Student: How does an antibody grip a site where small alanines, glycines and prolines lie among charged side chains? It has to cover the nonpolar patches without stranding a charge away from water. The target is a nitroreductase family deazaflavin-dependent oxidoreductase from Cryobacterium.

Target sequence: MSFDDRHRQMYSGGRPGRAALRSNRFMGRLAASGLLGWWLIRLDTVNPKSGTPLRLPLVTARVDRRRYVVSMLGQGARWVRNVRAADGRVSIRAGMSRAVQLTEVDVGRRPAIIKNYLQRAPGARPHIPVDKDAPVAEFAAIAADYPVFEIGRVR

Starting Fv: VH: QVQLVQSGAEVKKPGSSVKVSCKASGGNINYSILSWVRQAPGQGLEYLGYIVPYMDYARYNQKFKGRVTITADKSTSTAYMELSSLRSEDTAVYYCARFVFHFSSPETTFYWGQGTMVTVSS VL: DVVMTQSPLSLPVTLGQPASISCRSSQSFVHIFGNMFLYWFQQRPGQSPRRLIYKESNRASGVPDRFSGSGSGTDFTLKISRVEAEDVGVYYCMQRRKFPYTFGQGTKLEIK

Here is the predicted structure of the unmutated complex.
């Protein structure tokens, strides 16, 4: 069984399995510690109806000194819904917690960001159906399916 | 409202070329993926390739390698498909299709042109 | 290339009765993201194809709620809960997970 097959199996059925949940908890604590800088962060969101917190580790993309998060599970990811309902006002933790403004990136700008993301996030490669080394233009075919948010300061 | 209007029907001799146009209205073609699909009479649908106009990148089904060229003119919001070395088997309705997305909606799907009949006969 | 196999190829149905169309992929799109790239189109007689279902189970804008899509793994289904006269035509599934994108052979729905 290849690495990609094991990783896909952790997410079979559209939900994380037991191994994926254990991995996410560890990576979330590691992200929150700040030991990996801004490469791996913990994103903290809130369900808009119930108020239930959702915290998850995310690898960031970095293009032209700007930082981004990418939804490797696509438009249906719960954290994406939470971010949109909050107008992008959420918090991250990488050592210290801080409030941030997530701004959804135009689809035309996503291809370069998603390609950079795949260089930095091996765990996302099985979930995004373009090879990490493919021309940037091939990411345009799926760019609309994968939300991207720029991480900015709260104003 | 997304609309795709294609050029008119063509009758061609074997060995020649055809160039079909597809003009998009409504929305910005620069952020679209424009596809070409054909349908031989009484047959199913067959994908030829696509273009990403804002990145000047076209990708082709290997079945048609060397015979199909897809281009776009962003200033006129028009895509083109040229098929060369025509054979009788290339007789089909040629459709353009636009892959459209919405920033505030998860709906991403194809909007189809009216089709262009290309007949290849001696 | 990924082969999409539809069944049945011809589907005569009595008005008001349900209809079900199956689509099977020749390659496993291992994982949930395979479902994101499965589409259904409707082609009425003499017309171009039109969008029907996107991402396996989502109705496109303007599509009646009698249409539904479902599926998992390599097997996908389009259902019409109550067939109406306007539903006559050919239905195609399409995958866009792996280039070149491919269609099923089509299922011709007719009223008996």
């Amino acid at each position: 069984m290849s690495f990609d097959d094991r990783h896909r199996q952790m997410y079979s059925g559209g939900r994380p399995g037991r191994a994926a949940l254990r991995s996410n908890r560890f990576m979330g604590r590691l992200a929150a510690s700040g030991l990996l800088g801004w490469w791996l962060i913990r994103l903290d969101t809130v369900n808009p109806k119930s108020g239930t917190p959702l915290r998850l580790p995310l690898v960031t993309a970095r293009v032209d000194r700007r930082r981004y998060v990418v939804s490797m599970l696509g438009q249906g990811a719960r954290w994406v819904r939470n971010v949109r309902a909050a107008d992008g006002r959420v918090s991250i933790r990488a050592g210290m917690s801080r409030a941030v403004q997530l701004t959804e990136v135009d689809v035309g700008r996503r291809p370069a960001i998603i390609k950079n993301y795949l260089q930095r996030a091996p765990g996302a490669r099985p979930h995004i159906p373009v090879d990490k080394d493919a021309p940037v233009a091939e990411f345009a075919a799926i760019a609309a399916d994968y939300p991207v948010f720029e991480i900015g300061r709260v104003r | 409202q997304v609309q795709l209007v294609q050029s008119g029907a063509e009758v061609k001799k074997p060995g020649s070329s055809v160039k079909v146009s597809c003009k998009a209205s409504g929305g910005n073609i620069n952020y679209s993926i424009l596809s070409w699909v054909r349908q031989a009479p009484g047959q199913g649908l067959e994908y030829l390739g696509y273009i990403v106009p804002y990145m000047d990148y076209a990708r082709y089904n290997q079945k048609f390698k060397g015979r199909v060229t897809i281009t776009a003119d962003k200033s006129t919001s028009t895509a083109y498909m040229e098929l060369s070395s025509l054979r009788s088997e290339d007789t089909a309705v040629y459709y353009c299709a636009r892959f459209v997305f919405h920033f505030s909606s998860p709906e991403t799907t194809f909007y189809w042109g009216q089709g262009t009949m290309v007949t290849v006969s001696s | 290339d990924v082969v999409m196999t539809q069944s049945p190829l011809s589907l005569p149905v009595t008005l008001g009765q349900p209809a079900s169309i199956s689509c099977r992929s020749s390659q496993s799109f291992v994982h949930i993201f395979g479902n994101m790239f499965l589409y259904w189109f409707q082609q009425r007689p003499g017309q171009s194809p039109r969008r029907l279902i996107y991402k396996e189970s989502n109705r496109a804008s303007g599509v009646p709620d009698r249409f539904s899509g479902s599926g998992s793994g390599t097997d996908f289904t389009l259902k019409i809960s109550r067939v109406e006269a306007e539903d006559v035509g050919v239905y195609y599934c399409m995958q866009r997970r792996k280039f070149p994108y491919t269609f099923g052979q089509g299922t011709k729905l007719e009223i008996k």

Tutor: Every structure and effect on binding here comes from computational prediction, with nothing measured. Numbering is sequential along each chain, and antibody residues are marked VH or VL.

Student: The first step makes VH Tyr31His in CDR-H1 and VL Val30Leu in CDR-L1. What happens?

Tutor: Predicted binding is stronger, so this becomes the parent, the design that further changes build on. VH His31 lies against target Gly108, as the tyrosine does. VL Val30 grazes target Arg8, while the leucine has no lasting contact. These contacts do not explain the gain.

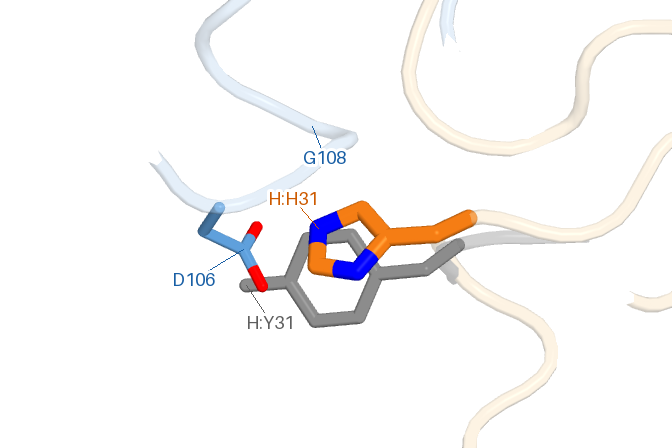
VH Tyr31His near target Asp106 and Gly108, with the old side chain gray, the new one orange and target residues blue. These views use one predicted model apiece and draw its polar contacts as dashes; the text goes by what most predictions agree on, which may be fewer bonds.

Student: What about VH Tyr57Arg in CDR-H2, with VL His31Trp in CDR-L1?

Tutor: Computed binding goes down sharply, and the parent stays. VH Tyr57 covers target Pro135, Ala137 and Glu138 and hydrogen-bonds to that glutamate, while VL His31 rests on target Arg8. The variant cannot be placed reliably, so the lost ring and the added tryptophan bulk are both only possible causes.

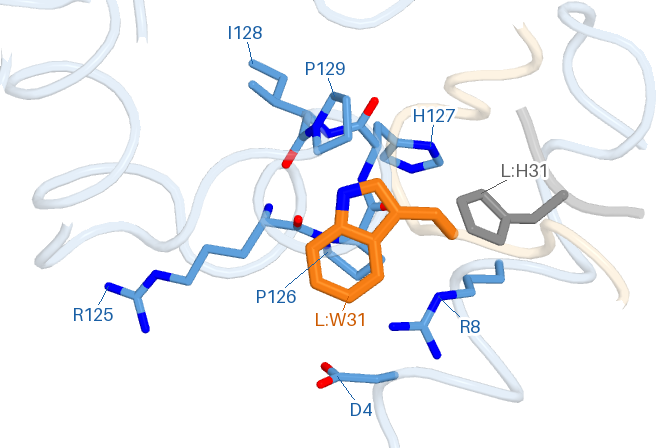
VL His31Trp, overlaid on the parent's pose, near target Arg8, His127 and Pro129.

Student: And VH Tyr54Asn in CDR-H2, with VL Met36Phe in CDR-L1?

Tutor: Predicted binding is weaker, so neither is kept. VH Tyr54 sits on target Gly108, whereas the smaller asparagine only brushes target Ala140. VL Met36 skims target Leu73, Gly74 and Asp145; the phenylalanine instead presses against target Pro126, Ile128 and Pro129. The antibody sits differently overall, which makes blame hard to assign.

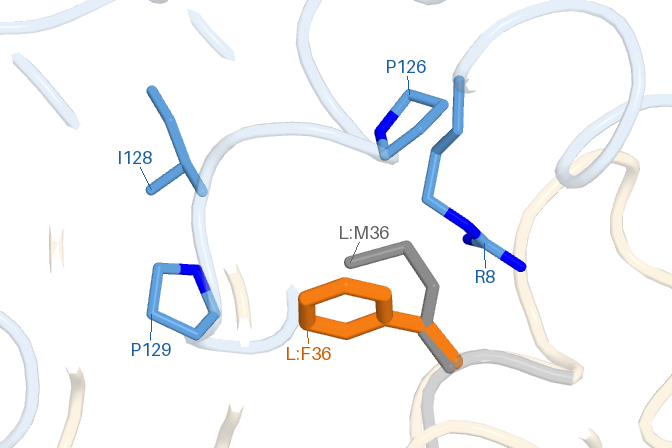
VL Met36Phe near target Pro126, Ile128 and Pro129, with the parent overlaid on the new pose.

Student: How do VH Thr108Leu in CDR-H3 and VL Ile32Asn in CDR-L1 fare?

Tutor: Computed binding is about level, and the parent stands. The leucine fits against target Ala144 and Asp145, which the threonine hardly reaches. The asparagine gives up the isoleucine's contacts with target Tyr11, Gly14, Leu73 and His127. A gain may offset a loss, or neither may matter much.

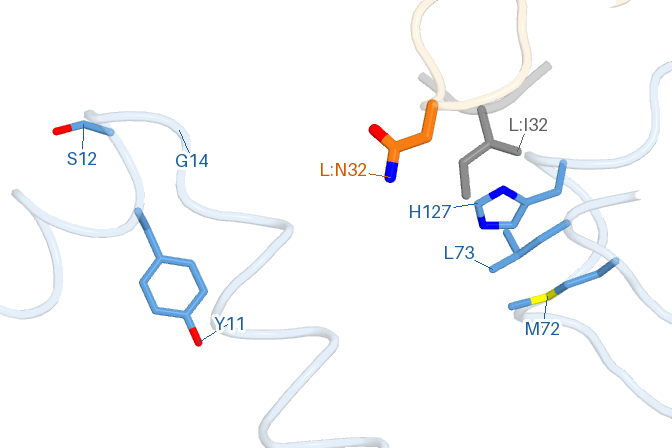
VL Ile32Asn near target Tyr11, Gly14, Leu73 and His127.

Student: What comes of VH Phe101Arg in CDR-H3, with VL Leu30Lys?

Tutor: Predicted binding is far weaker, and both are discarded. VH Phe101 covers target Val107 and Ala144, while VL Leu30 has no persistent partner. No trustworthy pose emerges, but putting a charge on that nonpolar patch seems the likelier problem.

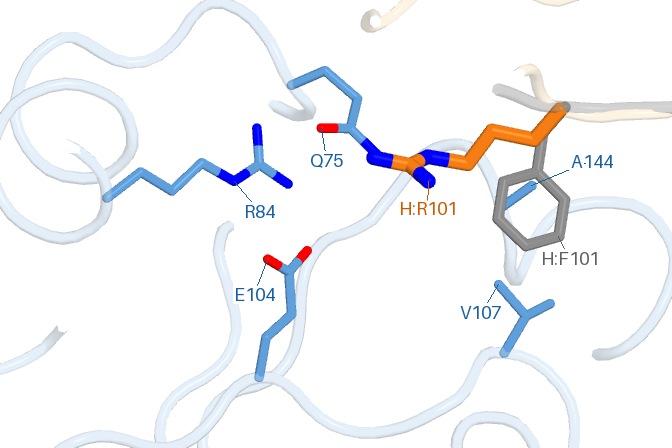
VH Phe101Arg, overlaid on the parent's pose, near target Val107 and Ala144.

Student: And VH Arg59Asn in CDR-H2, with VL Phe33Trp in CDR-L1?

Tutor: Computed binding goes down steeply, so the parent remains. VH Arg59 forms a salt bridge with target Glu138, which neutral asparagine cannot do. VL Phe33 lies against target Leu73 and His127, where tryptophan might be crowded. With the variant's placement uncertain, either could be responsible.

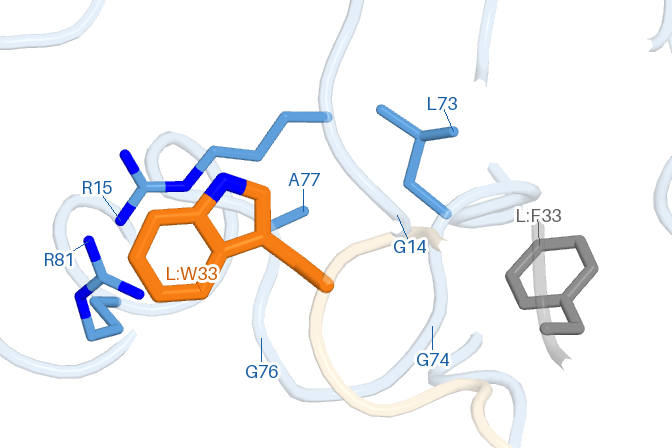
VL Phe33Trp, overlaid on the parent's pose, near target Gly14, Arg15 and Leu73.

Student: What about VH Tyr57Ile, with VL Phe37Ala in CDR-L1?

Tutor: Predicted binding is much weaker, and the pair is dropped. There is no dependable pose. Isoleucine cannot supply the tyrosine's hydrogen bond to target Glu138, and alanine removes a ring that spans target Pro129, Ile142 and Tyr146. Both steps replacing VH Tyr57 fare badly, suggesting it matters, though neither isolates it.

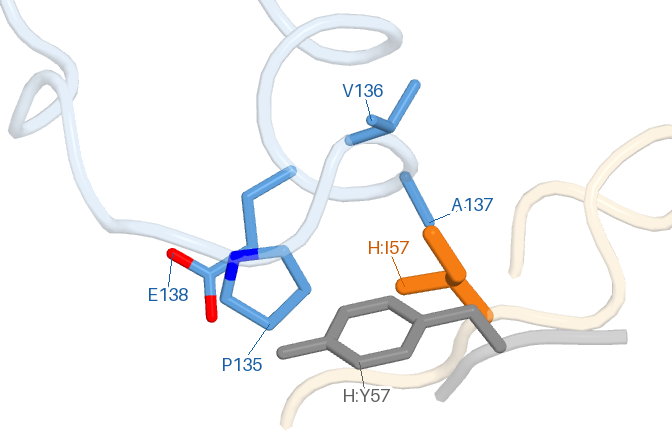
VH Tyr57Ile, overlaid on the parent's pose, near target Pro135, Ala137 and Glu138.

Student: What follows from VL His31Gly and VL Phe33Asn?

Tutor: Computed binding hardly moves, and the parent is retained. VL Gly31 replaces the histidine's packing against target Arg8 with a hydrogen bond between their backbones. VL Asn33 trades ring contacts with target Leu73 and His127 for a hydrogen bond to that leucine's backbone. Polar contacts can apparently stand in for packing here.

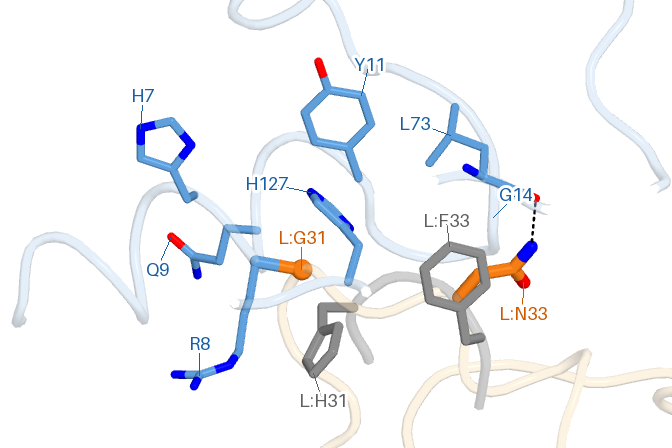
VL Phe33Asn and VL His31Gly near target Arg8, Leu73 and His127.

Student: And VH Tyr54Trp with VL Phe37Tyr?

Tutor: Computed binding goes up, making this the new parent. VH Trp54 keeps the contact with target Gly108, adds a hydrogen bond to its backbone and reaches target Ala140. VL Tyr37 still covers target Pro129 and Ile142, but exchanges target Tyr146 for Asp145, to which it hydrogen-bonds. Each ring combines packing with a new polar bond, so either could contribute.

Elsewhere, VH His31 moves from target Gly108 to Asp106, VL Ile32 leaves target Tyr11, and VL Arg97 is no longer close to target Arg8, possibly easing repulsion.

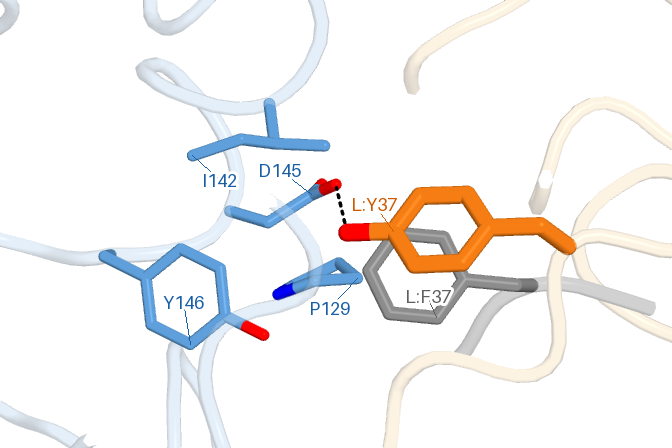
VL Phe37Tyr near target Pro129, Ile142, Asp145 and Tyr146.

Student: How about VL Phe33Tyr and VL Tyr37Leu?

Tutor: Predicted binding is weaker, and neither carries forward. In this parent VL Phe33 touches target Gly14, Arg15 and Leu73; the tyrosine touches target Leu73 and His127. VL Leu37 retains only target Pro129, losing Ile142 and the bond to Asp145. That loss is a plausible cause, though not an isolated one.

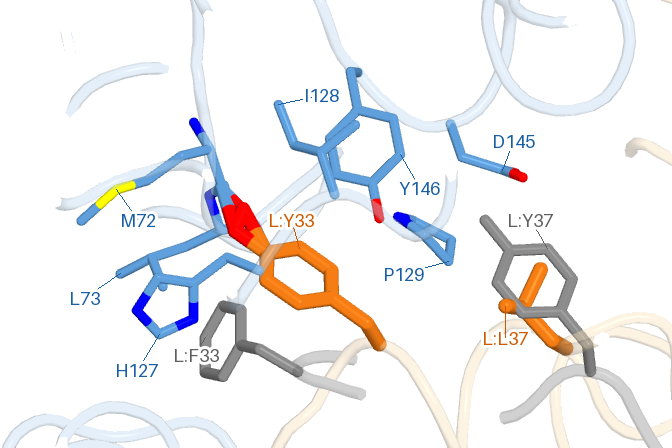
VL Phe33Tyr and VL Tyr37Leu near target Leu73, His127, Pro129 and Asp145.

Student: What do VH His31Tyr and, in CDR-H3, VH Ser104Gly do?

Tutor: They leave computed binding about the same, so the parent holds. VH Tyr31 lies against target Asp106 and Gly108 without the histidine's hydrogen bond to the aspartate. VH Gly104 grazes target Arg84, where the serine has no stable contact. VL Ile32 gains target Pro129, and VL Arg96 loses its salt bridge to target Asp145. The lost bonds seem dispensable or compensated.

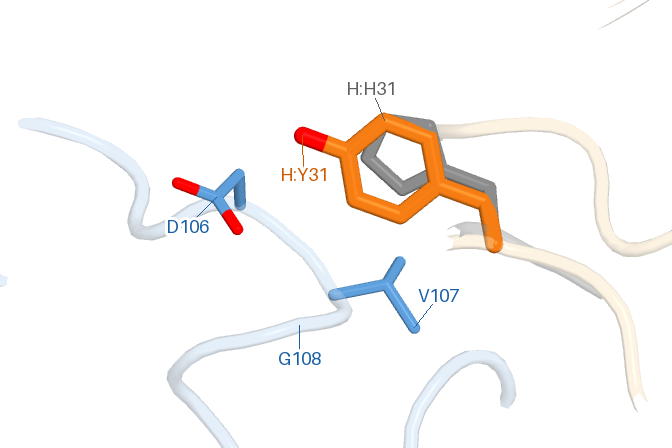
VH His31Tyr near target Asp106, Val107 and Gly108.

Student: And VH Ile33Val in CDR-H1, with VH Trp54Phe?

Tutor: Predicted binding is far weaker, and both are rejected. The shorter valine scarcely reaches target Ala140 and Ala141, which the isoleucine covers. VH Phe54 still meets target Gly108 and Ala140 but lacks the indole NH for the backbone hydrogen bond. VH His31 also loses target Asp106, and VH Phe103 loses target Val105. Even conservative changes may loosen neighbouring loops.

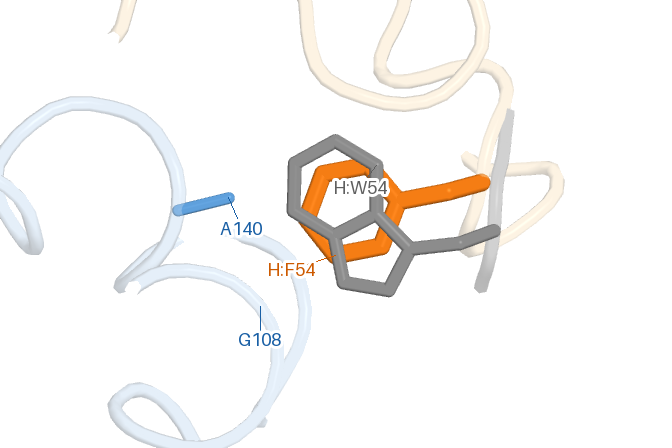
VH Trp54Phe near target Gly108 and Ala140.

Student: What about VH Phe103Tyr in CDR-H3, with VL His31Gly?

Tutor: Computed binding is essentially unchanged, and the parent stays. VH Phe103 lies along target Glu104, Val105 and Asp106, while the tyrosine meets target Glu104 and Val107. VH His31 loses its packing against target Asp106. Neither residue at VL 31 holds a steady contact now, consistent with glycine again being tolerated.

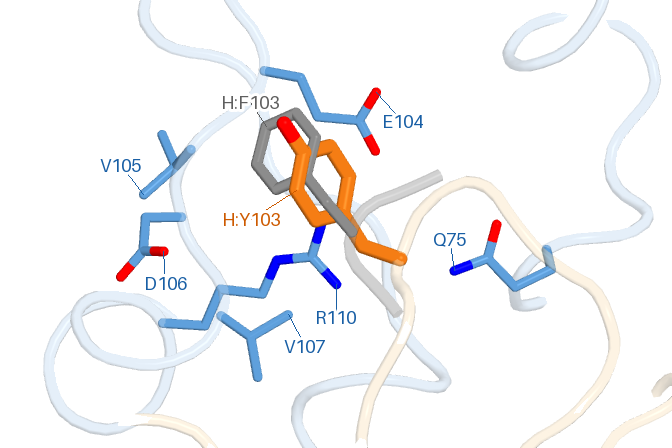
VH Phe103Tyr near target Glu104, Val105, Asp106 and Val107.

Student: How do VH His31Tyr and VH Trp54Phe fare together?

Tutor: Computed binding goes down a long way, so neither is adopted. VH Tyr31 only brushes target Asp106, losing the hydrogen bond. VH Phe54 again keeps its packing without bonding to target Gly108. Since VH His31Tyr is tolerated in another pairing, and both steps with VH Trp54Phe fare badly, losing the indole is the likelier cause.

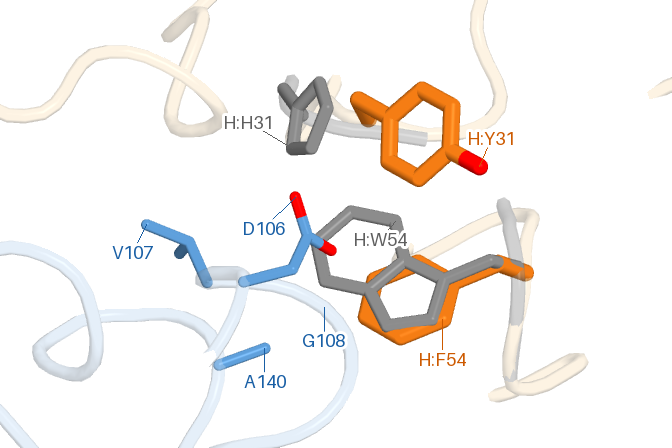
VH Trp54Phe and VH His31Tyr near target Asp106, Gly108 and Ala140.

Student: And VH Ile33Arg with VL Tyr37Trp?

Tutor: Predicted binding is much weaker, leaving the parent in place. The variant has no reliable pose. Arginine would bring a long, charged chain to target Ala140 and Ala141, where isoleucine fits. Tryptophan removes the hydroxyl that bonds to target Asp145 and might crowd target Pro129 and Ile142.

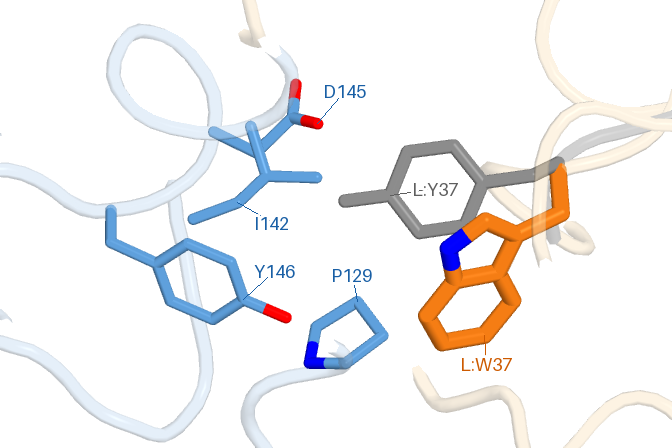
VL Tyr37Trp, overlaid on the parent's pose, near target Pro129, Ile142 and Asp145.

Student: Which design is best overall?

Tutor: The one carrying VH Tyr31His, VH Tyr54Trp, VL Val30Leu and VL Phe37Tyr. Its predicted binding is far stronger than the starting design's, and its interface is modelled with confidence.

Final Fv: VH: QVQLVQSGAEVKKPGSSVKVSCKASGGNINHSILSWVRQAPGQGLEYLGYIVPWMDYARYNQKFKGRVTITADKSTSTAYMELSSLRSEDTAVYYCARFVFHFSSPETTFYWGQGTMVTVSS VL: DVVMTQSPLSLPVTLGQPASISCRSSQSFLHIFGNMYLYWFQQRPGQSPRRLIYKESNRASGVPDRFSGSGSGTDFTLKISRVEAEDVGVYYCMQRRKFPYTFGQGTKLEIK

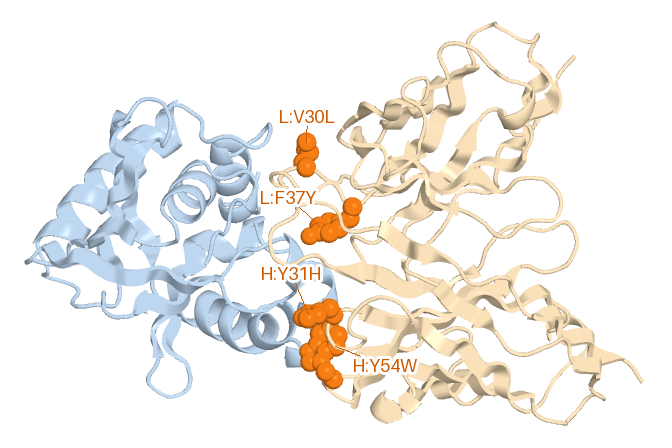
The final complex, with the target pale blue, the antibody pale orange and side chains that differ from the start as orange spheres.

Student: So what does this target want from a binder?

Tutor: The predictions favor rings that both pack and hydrogen-bond: VH Trp54 at target Gly108, VH Tyr57 at target Glu138 and VL Tyr37 at target Asp145. They favor nonpolar cover, from VH Ile33 over target Ala140 and Ala141 and from VH Phe101 over target Val107 and Ala144. The best design also pairs acids with positive charges: VH Arg59 with target Glu138, and VL Lys55 and Arg96 with target Asp145.

Because changes come in pairs, advice on single positions is inference. VL 31 accepts glycine and VH 103 accepts tyrosine. The predictions argue against arginine at VH 33, 57 or 101, removing the charge at VH 59, shrinking VH Trp54, losing the ring at VL 37, and tryptophan at VL 31, 33 or 37.